# Fitting a nanobody to the helical surface of NusB

NusB is a bacterial transcription antitermination protein. The site considered here poses a problem of mixed chemistry: its helices display aromatic and aliphatic side chains among glutamines, an asparagine and an arginine. A binder has to cover the greasy groups without stranding their polar neighbors away from water or hydrogen-bond partners.

Target: MNNPSTPSARRKARRFTLQALYQWQLAGAAVSDIEAQFLANQDFAKVDREYFHDLLHGVLGQVKTLDEQLTPYLDRRVEELSQVEKAILRLGAFELKERQDVPYRVVINEGIELAKVFGAEDSFKYVNGVLDKLARQLRYAEASERRPRD

Starting nanobody: QVQLQESGGGLVQPGGSLRLSCAASGFTSGILFMSWVRQAPGEGREWVSSIIVGDGATYYDDSVKGRFTIARDNVKNTLYLLMDSLKSDDTAVYYCTTFDFRATSGGGGEVWGQGTQVTVSS

Computed backbone of the complex, before any changes:
């Protein structure tokens, strides 16, 4: 009786991933230790645990590459981003790069929603701008062909 | 809203010890970890240590591992940093910081104390 993962369960996974990335950016603990802490201390009953695992390990396994891909579209250095903005952008960049099964508009919208909840007043506009530009690079076929009304 | 206030800094000689305190008020279930971060004159901020609120797991930067101990009093909601074997390189303003993931304001949930000065000199 295994139900497919829902958008809500994936949204919760992204939310926990953001928190875990924030913790890593500040403390730098091993990925497996951070994952174990979240699974032990937070309520994962309605969370897509496999998606949380994939996002967390995927981002932290290639942080340097993700930062390099984001850099052309930033208006400041990566070090000057707030910790929340940095985490959201890294997560979004990973999904755009490695999760082709997720439509790029969904990736961008989820990043915007995280920024509205956790970021500063204008963070969601900045996140939208950066991820939209990156999506045009990483998802050019999808962005060009899947928008006939554009 | 979570508020943080550090205390316990001061002037010590190399090899000396200090205990920093960080009193937290307005603590919520949105606080998952608490950290110490330091900043020397003319330098960027450097992470020192963190503790996980849930299970009490602790993490340290390599430069302080074995010399510093982070601890939390769950009843008083006070974070401590016990600093032993202090070196001149430890001279900095020490900040207590956290993120409240239940905060709903547009300013985010990031919280910093005002800092406490630690000076290690002969």
């Amino acid at each position: 009786m295994n139900n497919p993962s829902t958008p809500s369960a994936r949204r919760k996974a992204r939310r926990f991933t953001l928190q875990a990335l924030y913790q890593w950016q500040l403390a730098g603990a091993a990925v497996s230790d951070i994952e174990a802490q979240f699974l032990a201390n937070q309520d994962f009953a309605k969370v897509d645990r496999e998606y949380f695992h994939d996002l967390l390990h995927g981002v932290l396994g290639q942080v340097k590459t993700l930062d390099e891909q984001l850099t052309p579209y930033l208006d400041r250095r990566v070090e000057e981003l707030s910790q929340v903005e940095k985490a959201i952008l890294r997560l979004g960049a990973f999904e755009l790069k490695e999760r082709q099964d997720v439509p790029y508009r969904v990736v961008i919208n989820e990043g915007i929603e995280l920024a509205k909840v956790f970021g500063a007043e204008d963070s969601f506009k900045y996140v939208n701008g950066v991820l939209d530009k990156l999506a045009r690079q990483l998802r050019y076929a999808e962005a060009s062909e899947r928008r006939p009304r554009d | 809203q979570v508020q943080l206030q550090e205390s316990g800094g001061g002037l010590v000689q190399p090899g000396g010890s200090l205990r920093l305190s960080c009193a937290a008020s307005g603590f919520t279930s949105g606080i998952l970890f608490m950290s110490w971060v330091r900043q020397a004159p003319g330098e960027g901020r450097e992470w020192v240590s963190s503790i996980i609120v849930g299970d009490g797991a602790t993490y340290y930067d390599d430069s302080v591992k074995g010399r510093f101990t982070i601890a939390r009093d769950n009843v008083k909601n006070t974070l401590y940093l016990l600093m032993d074997s202090l070196k001149s390189d430890d001279t900095a303003v020490y900040y207590c910081t956290t993120f409240d993931f239940r905060a709903t304001s547009g300013g985010g949930g990031e919280v910093w104390g005002q800092g406490t000065q630690v000076t290690v000199s002969s």

Every structure and outcome below is a computed estimate, plausible but unmeasured. Residues are numbered sequentially along each chain, without an antibody numbering scheme. Substitutions always belong to the binder, and each round modifies the running best.

## 1. G106H+E110L

G106H+E110L is predicted to render the binder less potent. In the starting CDR3 loop, G106 grazes target G119 and E121, while E110 hydrogen-bonds to target Y22. The variant cannot be placed reliably, so its contacts are unknown, and neither substitution can be blamed alone.

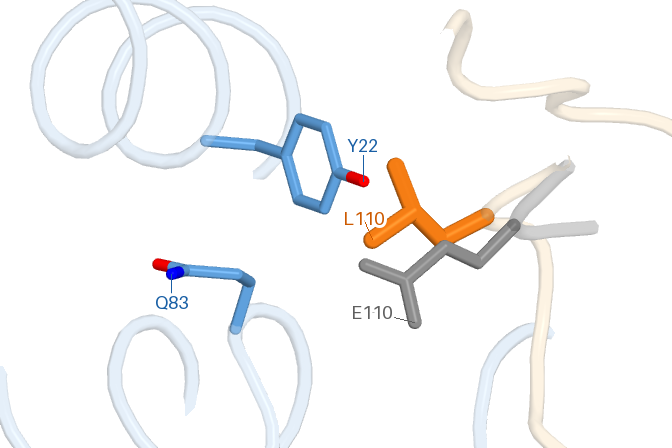
E110L near target Y22 and Q83, with the variant overlaid on the earlier pose, the old side chain gray, the new one orange and target residues blue. These views use one predicted model apiece and draw its polar contacts as dashes; the text counts only contacts that most of the models share.

## 2. G106L

Set against the running best, G106L shows inferior predicted binding. The glycine's light touch on target G119 and E121 gives way to an uncertain pose. The loop may need glycine's small size or backbone freedom here, which would also fit round 1.

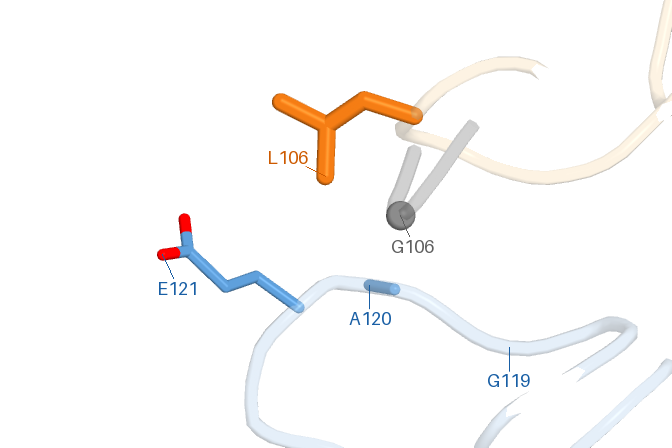
G106L beside target G119, A120 and E121.

## 3. A103Y+E110F

With A103Y+E110F, modelled binding gets worse. Binder A103 originally brushes target V117, and phenylalanine cannot reproduce the hydrogen bond from E110 to target Y22. Added bulk or lost polarity could matter, but no dependable pose emerges to distinguish them. The starting design remains the running best.

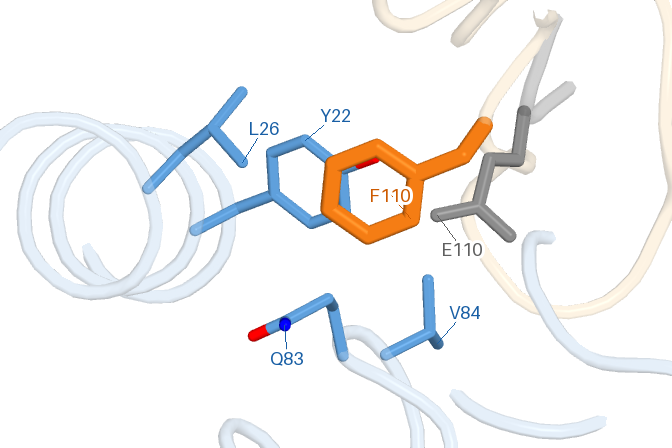
E110F among target Y22, L26, Q83 and V84, with the variant overlaid on the earlier pose.

## 4. L32Q

In this model, L32Q appears to leave the binder far better at binding. The CDR1 leucine rests against target Q19 and F38, whereas glutamine hydrogen-bonds to target Q42. Neighboring binder F33 also gains contact with target A27. An amide probably suits this glutamine-rich edge because it offers a polar partner that leucine cannot. L32Q is carried forward.

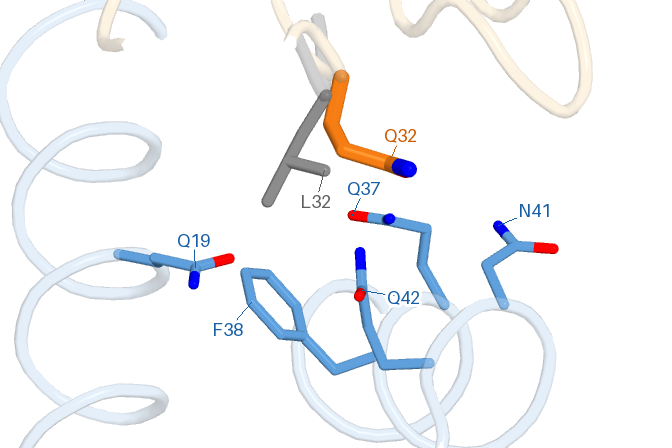
L32Q with target Q19, Q37, F38, N41 and Q42.

## 5. F101M

The predicted effect of F101M is improved target engagement. In the running best, this CDR3 phenylalanine lies against target Q19; methionine keeps that contact and also reaches target F16. A flexible hydrophobic chain may follow the helix surface more easily than a rigid ring. F101M is kept.

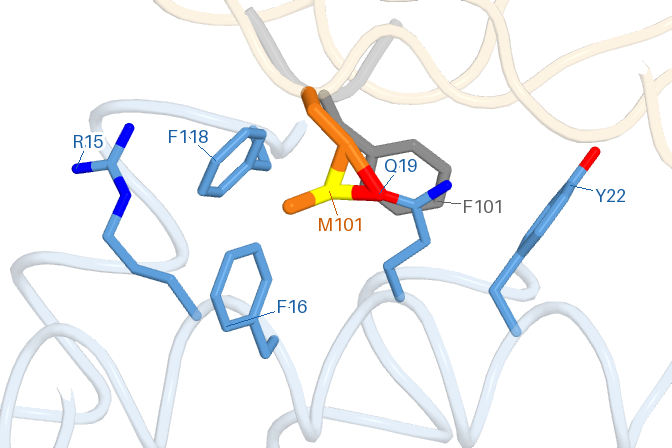
F101M among target R15, F16, Q19, Y22 and F118.

## 6. Y59L+E110A

Y59L+E110A renders the binder far less potent in the prediction. In CDR2, Y59 leans on target A29, but leucine finds no lasting partner. Binder E110 now lies against target Y22 and Q83, and alanine retains only Y22. Both shorter side chains give up contact, so either could be responsible. The pair is dropped.

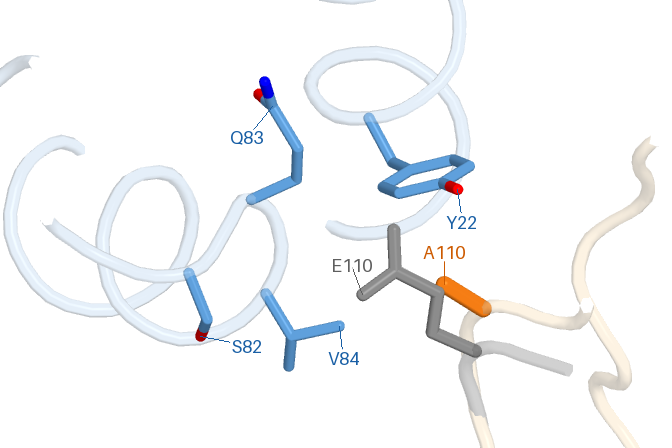
E110A near target Y22, S82, Q83 and V84.

## 7. S50H

Compared with the running best, S50H is computed to be far inferior. The small CDR2 serine just reaches target A27, while histidine presses against target Q23. Binder F33 trades target L26 for Q19, and binder Y59 loses target A29. The ring seems to win its own contact by unsettling its neighbors, and serine stays.

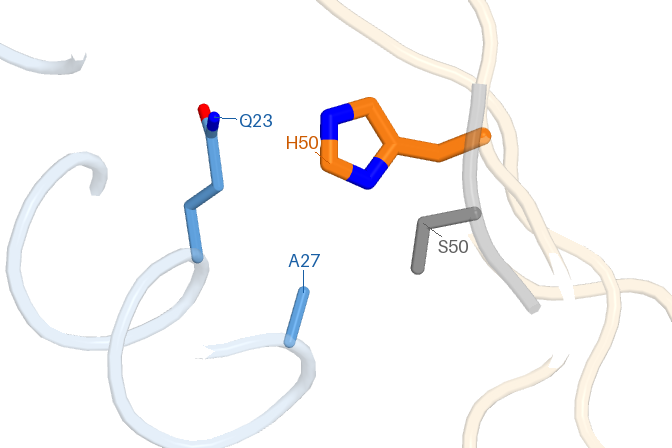
S50H beside target Q23 and A27.

## 8. E110L

When it comes to E110L alone, predicted binding gets much worse. Glutamate sits against target Y22 and Q83, while the leucine variant has no trustworthy pose. This round isolates position 110 and suggests that a branched hydrocarbon cannot replace a slender chain with a charged tip. Glutamate is retained.

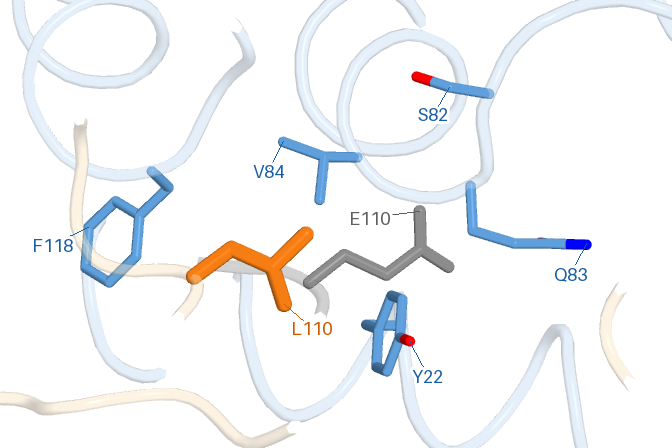
E110L with target Y22, S82, Q83, V84 and F118.

## 9. A103G+S105G

In this model, A103G+S105G leaves binding about the same. Binder position 103 goes from packing against target F118 to skimming V117 and F118, and position 105 loses its faint contact with target K116 and V117. Meanwhile, binder M101 gains a backbone hydrogen bond to target Q19 and contact with Q42. These shifts may offset each other or simply matter little. Neither substitution is kept.

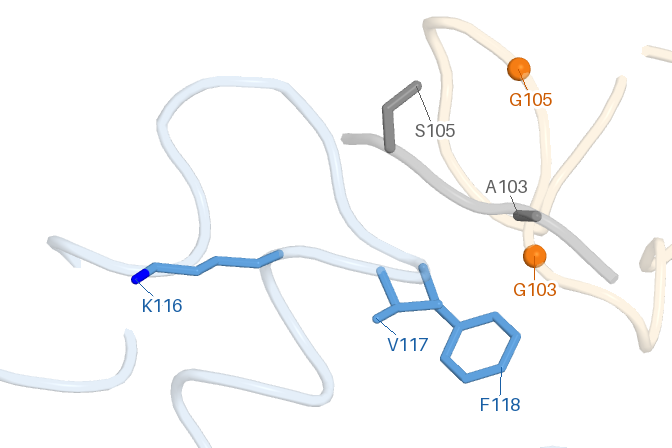
A103G+S105G near target K116, V117 and F118.

## 10. S105Q+G107Y

Predicted engagement with S105Q+G107Y is comparable to the running best. Glutamine, like serine, only grazes target K116 and V117. Binder G107 brushes target F118 and G119, and tyrosine settles on nothing. The extra atoms apparently bury little useful surface, and the running best stands.

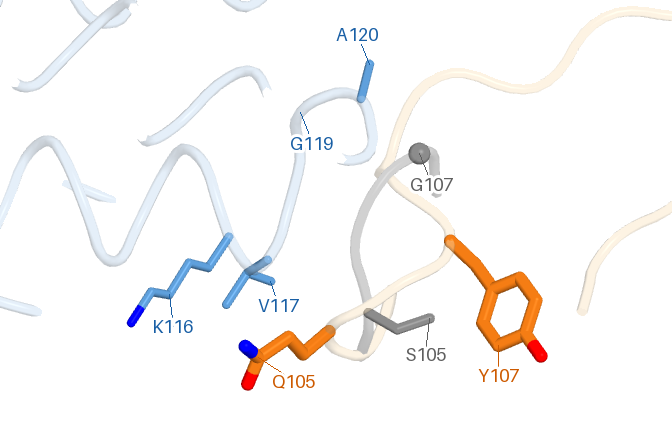
S105Q+G107Y near target K116, V117, G119 and A120.

## 11. T97S+F99A

T97S+F99A is expected to make the binder far less potent. In CDR3, T97 hardly meets target Y22, but F99 nestles among target L18, Q19, Y22, V84 and F118. The variant has no reliable placement and is discarded. Emptying this largely hydrophobic patch is the likelier cause, although the pairing leaves that unproven.

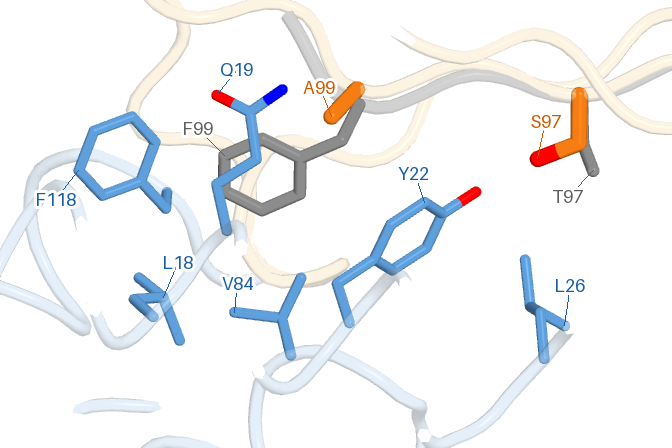
T97S+F99A among target L18, Q19, Y22, L26, V84 and F118, with the variant overlaid on the earlier pose.

## 12. F99L+R102D

Set against the running best, F99L+R102D shows far superior predicted binding. Leucine keeps only target Y22 from the phenylalanine's broad footprint. Binder R102 has no stable partner, whereas aspartate lightly touches target R15. Binder M101 gains target F118 and releases F16, and binder A103 loses its packing against target F118.

The contacts alone do not explain so large a gain. Reversing the charge near target R15 may turn repulsion into attraction, and leucine may let the loop repack while still supplying hydrophobic bulk that alanine lacks. Neither substitution is tested alone, and both are carried forward.

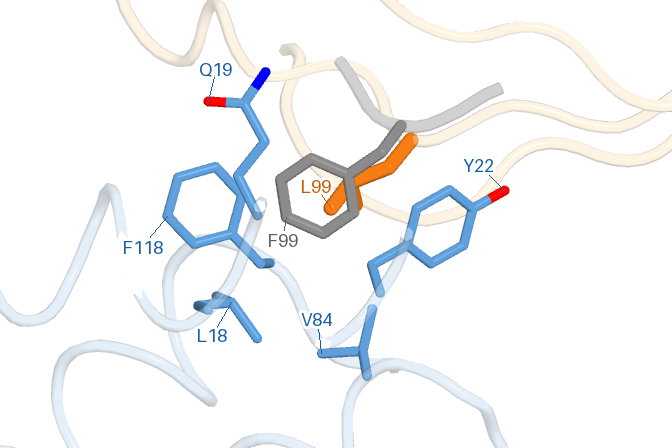
F99L among target L18, Q19, Y22, V84 and F118.

## 13. G107W+G109F

With G107W+G109F, modelled binding gets much worse. Both glycines skim target V117, and G109 also grazes target F118. Tryptophan now lies against target E121, and phenylalanine covers target V117 and F118. Binder L99 gains target Q19, and binder E110 hydrogen-bonds to target Y22, but binder M101 exchanges its packing on target R15 and F118 for F38. Displacing the methionine plausibly costs more than the new contacts repay. The glycines stay.

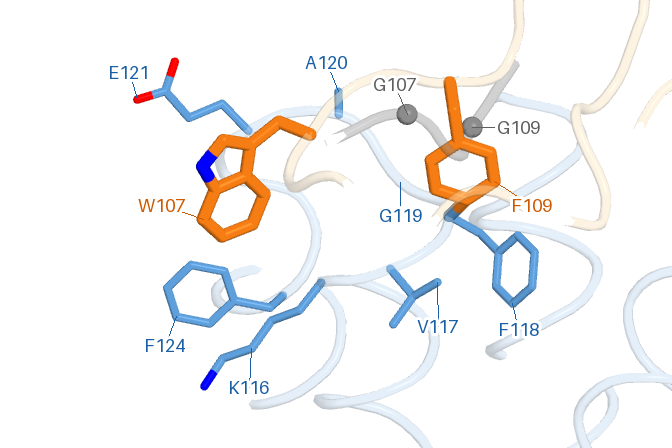
G107W+G109F along target K116 through E121, with target F124.

## 14. T97W+M101L

In this model, T97W+M101L appears to leave the binder far worse at binding. Beforehand, T97 is just within reach of target Y22, while M101 contacts target R15, Q19 and F118 and makes a backbone hydrogen bond to R15. The variant's pose is unresolved. Tryptophan may crowd the base of the loop, or leucine may lack methionine's reach; neither is adopted.

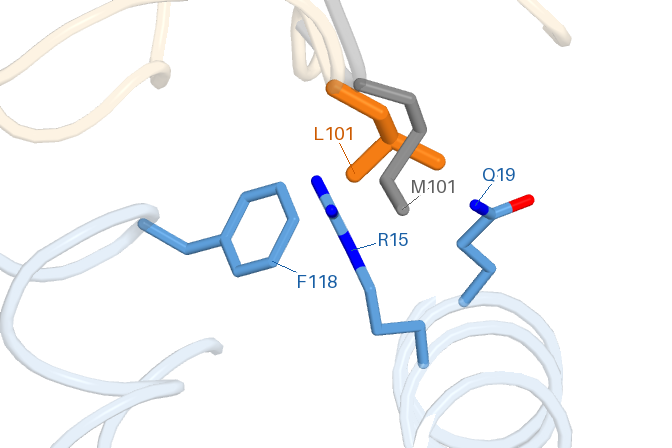
M101L beside target R15, Q19 and F118.

## 15. E110F

Predicted engagement is greatly reduced by E110F. Glutamate fits against target Y22, Q83 and V84. Phenylalanine instead meets target V84 and F118, and the binder shifts position. The ring may favor hydrophobic neighbors at the expense of the original fit. Since alanine and leucine also appear only in losing variants, glutamate's combination of reach and polarity probably matters. E110 is retained.

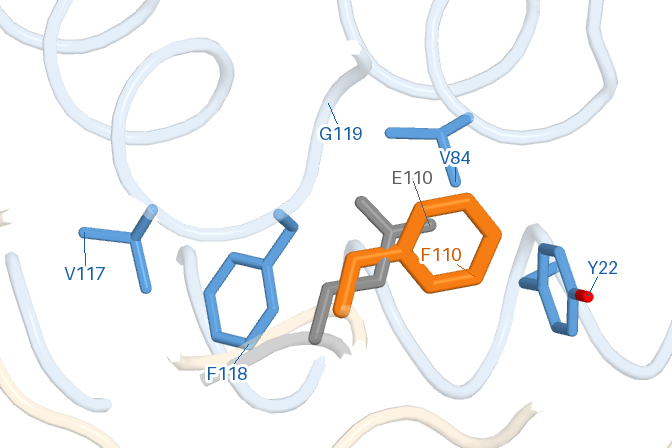
E110F near target Y22, V84, V117, F118 and G119, with the old binder overlaid on the new pose.

## 16. F33L+G108M

F33L+G108M is predicted to render the binder far less potent. In CDR1, F33 spans target Y22, Q23 and L26, and leucine gives up L26. Binder G108 brushes target V117 and F118, whereas methionine rests on target A120. Lost hydrophobic coverage, reduced loop freedom or both could explain the decline. The pair is rejected.

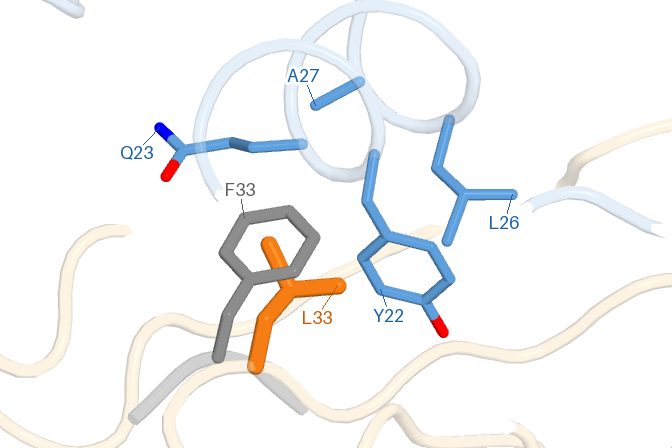
F33L beside target Y22, Q23, L26 and A27.

## What this target wants from a binder

The best design overall carries L32Q+F99L+F101M+R102D. Its interface is confidently modelled, and its predicted binding is far better than that of the start.

Final nanobody: QVQLQESGGGLVQPGGSLRLSCAASGFTSGIQFMSWVRQAPGEGREWVSSIIVGDGATYYDDSVKGRFTIARDNVKNTLYLLMDSLKSDDTAVYYCTTLDMDATSGGGGEVWGQGTQVTVSS

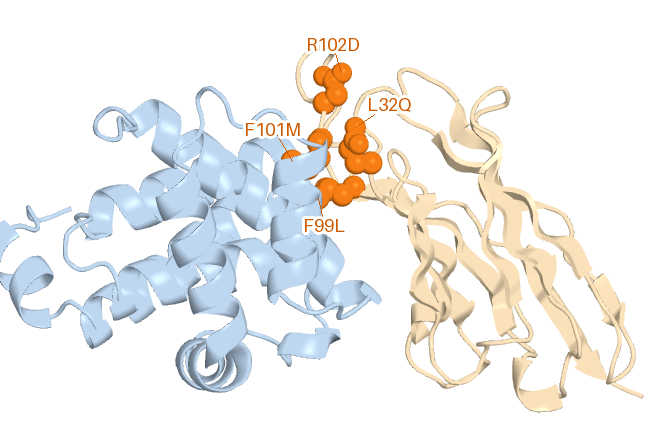
The final complex, with NusB pale blue, the nanobody pale orange and side chains that differ from the start as orange spheres.

The predictions favor a hydrophobic center in which binder F33 covers target Y22, Q23 and L26, and framework W47 meets target L26 and A27. In CDR2, Y59 lies over target A27 and A29, and I52 meets target Q37. CDR3 fares best with medium-sized aliphatic side chains: L99 against target Y22, and flexible M101 across target R15, Q19 and F118.

Around that center, the favored side chains are polar: glutamine at binder position 32 near target Q42, D55 hydrogen-bonded to target N41, and glutamate at 110 against target Y22, Q83 and V84. Aspartate at 102, near target R15, is supported only in combination with L99.

The predictions argue against hydrophobic replacements at binder position 110 and against bulk at 50 or 106. Paired substitutions also counsel caution about shrinking 33 or 59, trimming 99 to alanine, or loading 97, 108 and 109 with large groups. Position 105 appears tolerant. On this surface, a new contact can be a poor trade when it displaces existing packing.